# Substitutions in a nanobody against a Hyphomicrobiaceae DUF3572 protein

The starting design is a nanobody (VHH) that rests against its target, a DUF3572 domain-containing protein from Hyphomicrobiaceae, using all three CDR loops and part of its framework. Every structure and outcome here is a computational prediction, with no experimental check.

Target sequence: MSRLKPERITSDNAEAIALEALGFLADDPQRLSRFLSLTGMEPVHLRATAKTREFQDAVLEYMLGDESLLLMFCQDAGIDPMAIASAHALLNGNR

Starting nanobody: QVQLQESGGGLVQAGGSLRLSCAASGNSSSLNFMGWYRQAPGKEREFVAAISSEETTVYADSVKGRFTISRDNAKNTVYLQMNSLKPEDTAVYYCASILTHYWGQGTQVTVSS

Predicted structure:
């Protein structure tokens, strides 16, 4: 059982969580299409921007704005929902 | 700000059941994304279950099939029904408002063999 436990969130952990969330969105064409439509992002720019803090913050913010989507991601990834909120706060610079 | 109050903890024999309640109150008392966490002595706090405002749920693998999280939005209350309890479920159980990091005071659950 590899379910992650709540732990201190670092920049590396937050990036990993955001990339996992992006993968979850990309794994379903309708999820990805809705994300791109609502954020105004062109599919061709995803690879170029995936490593940027701004994009990763946008991915997590999108997830946190849709509680049902967030819970589905957390169930699929085995991630504590509070870790997602903490990762977003770190990437956003919230204290 | 939100105040969370847990209740329903206690001592129960292995295989038994308990129902925990978490009542929310305060200036912004509507329930949003709520969860249950637990902490056994000498261990880190761990996630147990969460429920969205639309009643979508997620559970830790260790409690799936035994625990059920639910909510009553009219009462601003979240519940955790715990069945088939095991000694390893012994912990202080905390209710949390996940997105805003508000926590209750905790309620002790002790499962004896």

Residues are numbered sequentially along each chain, not by an antibody scheme.

The site has two neighboring patches. On the first, a target helix presents Glu67, Ser68, Leu70, Leu71 and Gln75 to the nanobody's Phe33 in CDR1 and Ser52, Ser53, Thr56 and Val58 in CDR2. On the second, target Asp80, Pro81 and Met82 meet the nanobody's framework aromatics Tyr37, Phe47 and Trp103, along with Ile98 and His101 of CDR3.

Each mutant is made from, and compared with, the best design so far, called the parent sequence.

## I98L

I98L, in CDR3, is predicted to impair binding. Ile98 lies against target Pro81 and Met82, whereas the leucine mutant cannot be placed reliably on the target. The two side chains are equal in size and similarly hydrophobic, which suggests that isoleucine's branch near the backbone matters.

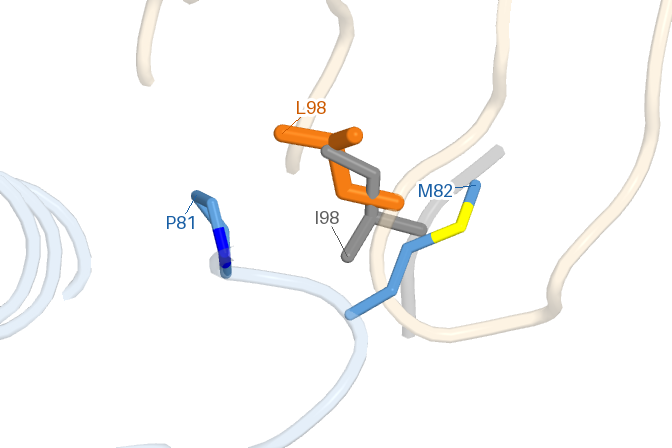
I98L beside target Pro81 and Met82, with the old side chain in gray, the new one in orange and target residues in blue. In every panel, a dashed line is a polar contact in that particular model; the text counts only contacts that most of the models share.

## V58T

V58T, in CDR2, leaves the score essentially unchanged, so valine stays. Threonine keeps valine's contacts with target Leu71 and Gln75 and adds a hydrogen bond to the glutamine. That bond may only repay the cost of taking the hydroxyl out of water.

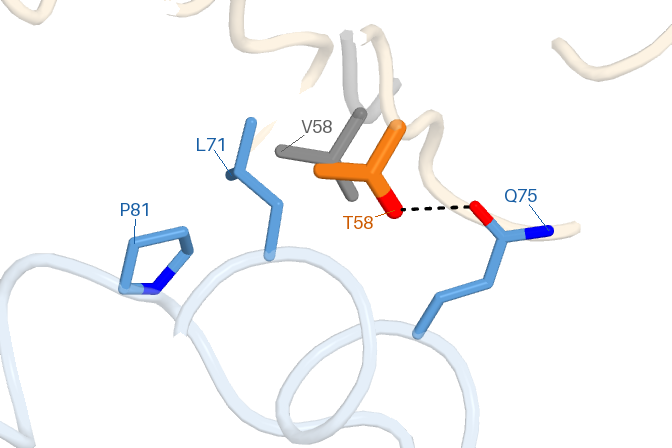
V58T with target Leu71, Gln75 and Pro81.

## S53G

The CDR2 mutant S53G is inferior by the score. Ser53 hydrogen-bonds to target Glu67 through both its backbone and its side chain, and with glycine no dependable binding arrangement emerges. Losing the hydroxyl and loosening the loop may be more than this particular parent sequence can absorb.

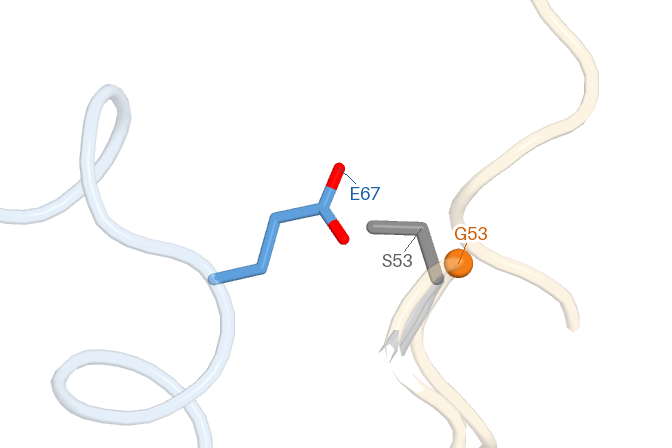
S53G beside target Glu67.

## V58A

V58A is predicted to improve binding greatly, and the mutant becomes the parent sequence. Alanine still touches target Leu71 and Gln75. The backbone of nanobody Tyr59 gains a hydrogen bond to target Gln75, while nanobody Phe33 loses contact with target Pro81.

A plausible reading is that the smaller side chain lets this stretch of CDR2 settle closer to the helix. Threonine, about as bulky as valine, would offer no such relief.

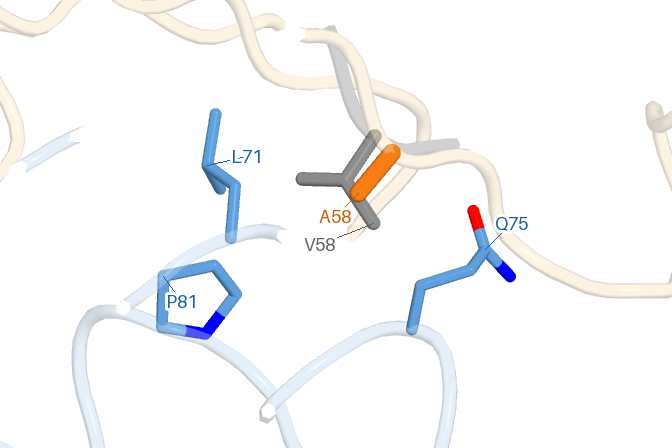
V58A with target Leu71, Gln75 and Pro81.

## S97P

S97P, in CDR3, is far inferior by the score. Ser97 only grazes target Met82, yet the proline mutant yields no credible complex. With so little direct contact to lose, the likely cause is the backbone: proline removes an amide hydrogen and restricts the chain right beside nanobody Ile98.

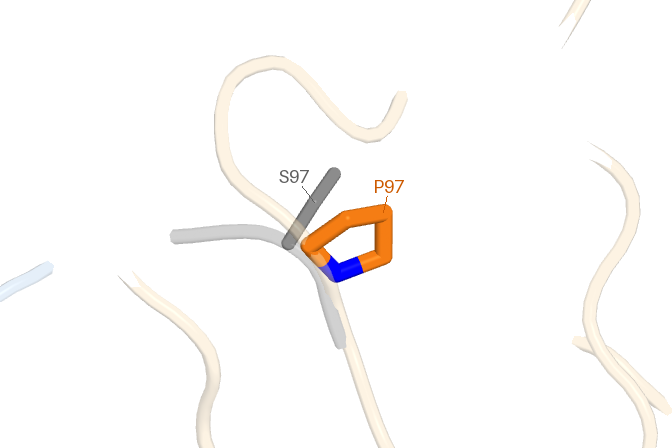
S97P laid onto the pose of the parent sequence, with no target residue close enough to draw.

## A50F

A50F, in CDR2, is predicted to impair binding severely. The methyl group of Ala50 sits against target Leu71, and with phenylalanine the nanobody's placement becomes uncertain. The ring probably needs more room than this part of the interface offers, however well its chemistry matches leucine.

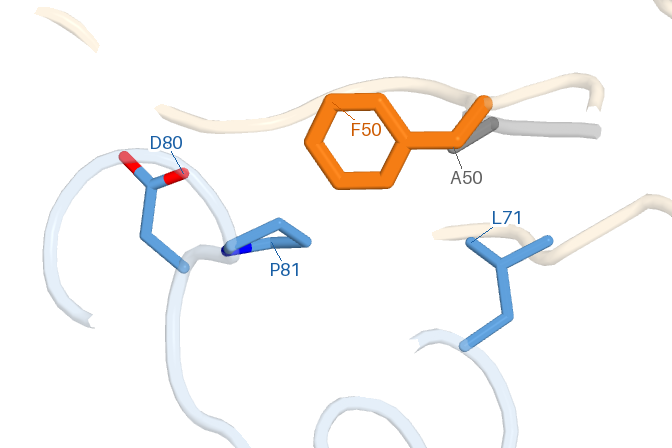
A50F with target Leu71, Asp80 and Pro81.

## S97Q

S97Q scores about level with the parent sequence and is not kept. Like serine, glutamine makes only glancing contact with target Met82. Tolerance of this longer side chain supports the idea that proline's problem lies in the backbone.

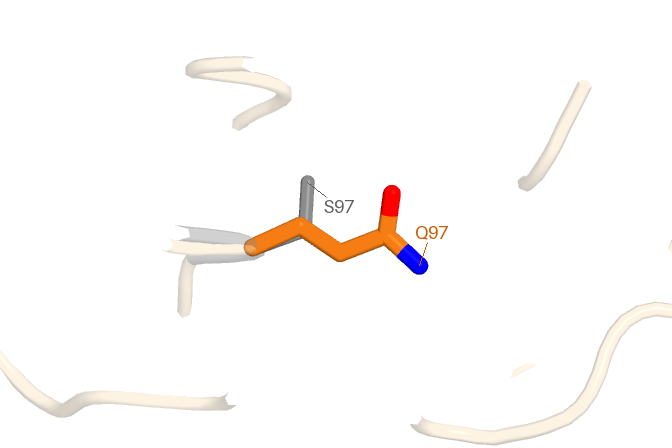
S97Q, with no target residue near enough to show.

## T56I

T56I, in CDR2, has no clear effect on predicted binding, and threonine is retained. Isoleucine still touches target Ser68 but cannot make threonine's hydrogen bond to it. A salt bridge that the parent sequence forms between nanobody Glu44 and target Arg8 also disappears. Neither interaction seems essential in this setting.

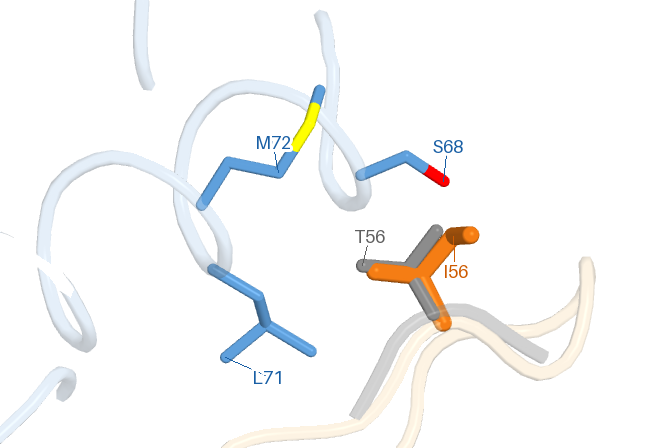
T56I with target Ser68, Leu71 and Met72.

## S53G alongside Ala58

S53G, now made in a parent sequence carrying Ala58, is neutral by the score and is not adopted. Glycine loses the side-chain hydrogen bond to target Glu67 but preserves the backbone one. Perhaps a better-seated CDR2 no longer needs the hydroxyl. The same substitution is harmful alongside Val58, so a result in one background need not transfer to another.

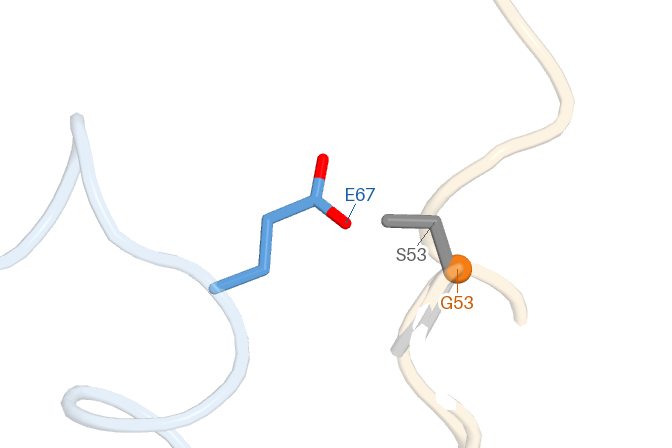
S53G next to target Glu67.

## I98T

The I98T mutant is inferior by the score. Threonine touches target Pro81 and Met82 just as isoleucine does, so no lost partner explains the result. It keeps the branch near the backbone but is smaller and more polar, which probably suits these nonpolar residues less well. Together with I98L, this suggests that both shape and hydrophobicity count.

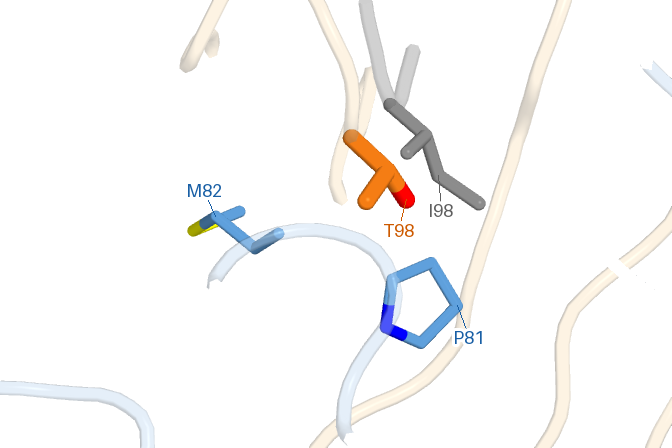
I98T beside target Pro81 and Met82.

## L31F

L31F, in CDR1, makes no appreciable difference to the score, and leucine stays. Neither side chain has a consistent contact with the target, so the added aromatic surface appears to have nothing to engage.

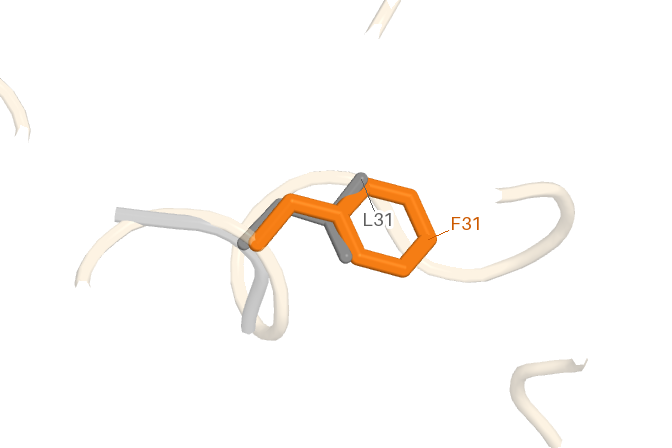
L31F, with no target residue within drawing range.

## F33L

F33L, in CDR1, is superior by the score and joins V58A in the parent sequence. Phenylalanine contacts target Glu67, Leu70 and Leu71, while leucine keeps only Glu67 and Leu71. The contacts alone do not explain the gain, although a smaller aliphatic side chain may fit against the helix more comfortably than a rigid ring.

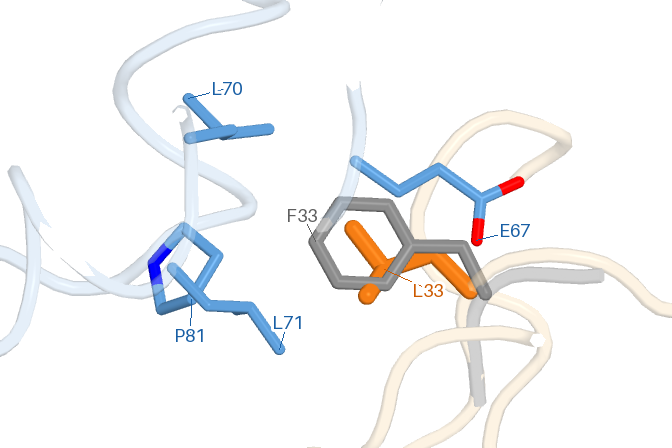
F33L with target Glu67, Leu70, Leu71 and Pro81.

## A58R

A58R is predicted to impair binding. Arginine keeps alanine's contact with target Gln75 but trades Leu71 for Cys74, hydrogen-bonding to the cysteine's backbone.

The effects spread through the nanobody. Its Ala50 loses target Leu71, and both the Ser52 hydrogen bond and the Thr56 packing with target Ser68 disappear. New contacts from nanobody Thr56 to target Leu71 and from nanobody His101 to target Ala85 do not make up the difference. The long side chain seems to disturb the close fit that alanine allows.

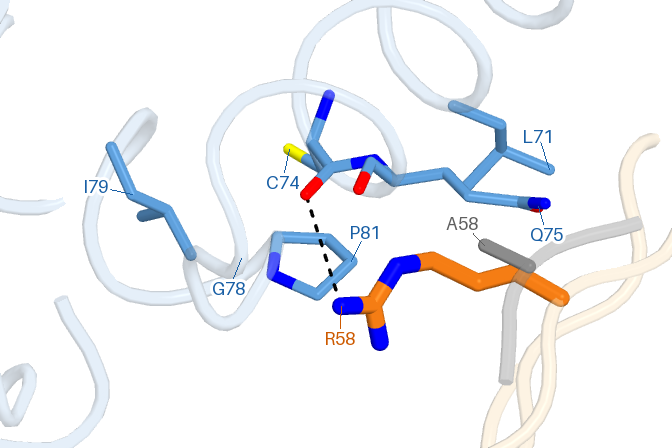
A58R among target residues including Leu71, Cys74 and Gln75.

## L33K

L33K is on a par with the parent sequence by the score, so leucine remains. In place of leucine's contacts with target Glu67 and Leu71, lysine lies along target Leu70 and hydrogen-bonds to the backbone of target Leu64 and Asp66.

The surrounding network rearranges. Target Glu67 gains a hydrogen bond from nanobody Asn32 and a contact with nanobody Glu54, but loses its bond to the backbone of nanobody Ser53. Nanobody Ser52 exchanges its packing against target Glu67 and its bond to target Ser68 for a bond to the Glu67 backbone. Gains and losses apparently cancel.

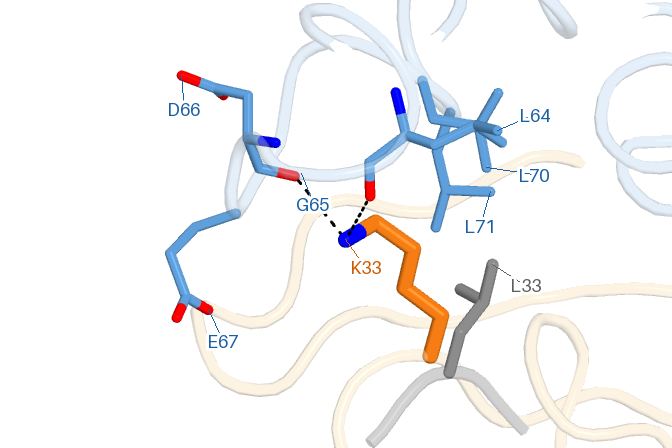
L33K among target residues including Leu64, Asp66, Glu67 and Leu70.

## S52Y

S52Y, in CDR2, is predicted to impair binding greatly. Ser52 nestles against target Glu67 and hydrogen-bonds to target Ser68, whereas the tyrosine mutant finds no well-defined position. Tyrosine also has a hydroxyl, but carries it on a ring that is probably too large for the space.

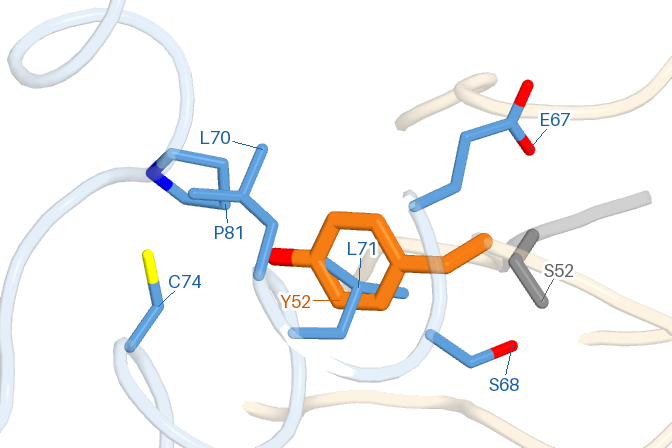
S52Y laid onto the pose of the parent sequence, near target residues including Glu67, Ser68 and Leu71.

## S52T

S52T is inferior by the score. Threonine touches target Glu67 and Leu71 but lacks serine's hydrogen bond to target Ser68. Nearby, nanobody Ser53 loses its side-chain bond to target Glu67, and nanobody Glu54 its bond to target Ser68. Even one added methyl group appears to unsettle this polar network, in keeping with the larger penalty for tyrosine.

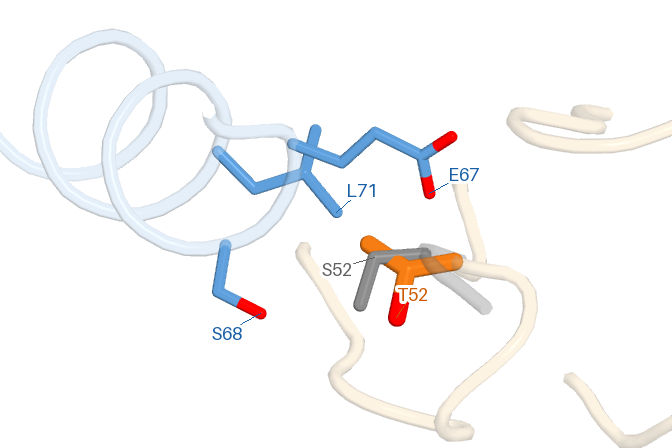
S52T with target Glu67, Ser68 and Leu71.

## L33R

The L33R mutant is far inferior by the score. Leucine rests on target Glu67 and Leu71, but the arginine complex is too uncertain for its contacts to be read. Positive charge alone is an unlikely cause, since lysine is tolerated. Arginine's broad, flat guanidinium group may not fit where lysine's compact tip can.

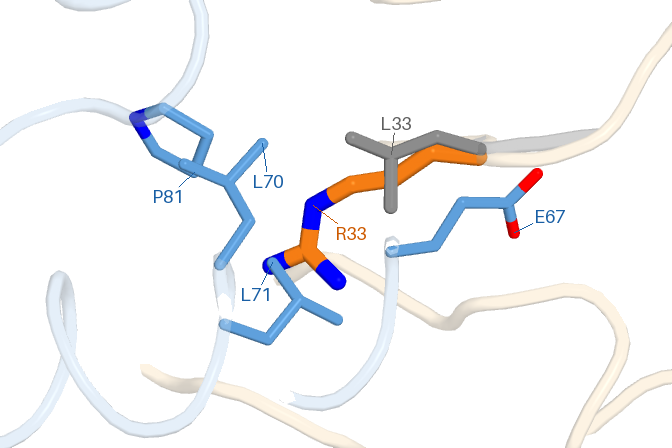
L33R with target Glu67, Leu70, Leu71 and Pro81.

## The final design: F33L/V58A

The best design overall is F33L/V58A. It is far superior to the starting nanobody by the score, and its interface is predicted with moderate confidence.

Final nanobody: QVQLQESGGGLVQAGGSLRLSCAASGNSSSLNLMGWYRQAPGKEREFVAAISSEETTAYADSVKGRFTISRDNAKNTVYLQMNSLKPEDTAVYYCASILTHYWGQGTQVTVSS

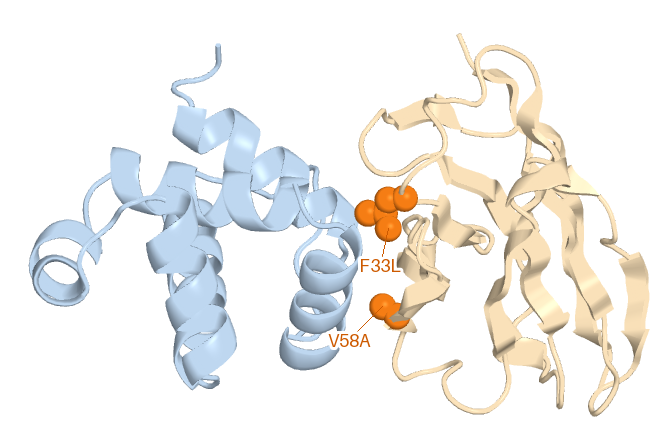
The final complex, with the target in pale blue, the nanobody in pale orange and the side chains changed by F33L/V58A as orange spheres.

## What this target wants from a binder

Against the target helix from Glu67 to Gln75, the predictions favor small side chains. Nanobody Ala58 brings the largest gain, accompanied by a backbone hydrogen bond from its neighbor Tyr59 to target Gln75. Nanobody Ala50 suits target Leu71, and nanobody Ser52 fits the polar network around target Glu67 and Ser68. At binder position 33, leucine is preferred to phenylalanine, with lysine a comparable alternative.

Over target Pro81 and Met82, the predictions favor isoleucine at binder position 98 over leucine or threonine. The nanobody's Tyr37, Phe47, His101 and Trp103 cover the target's Asp80 to Met82 patch in both the starting and final models, though no mutant tests them.

The predictions argue against added bulk at binder positions 50, 52 and 58, arginine at 33 and proline at 97. They tolerate, without rewarding, Phe31, Ile56, Gln97 and, once Ala58 is present, Gly53. Overall, they favor a close fit along the helix over additional side-chain hydrogen bonds.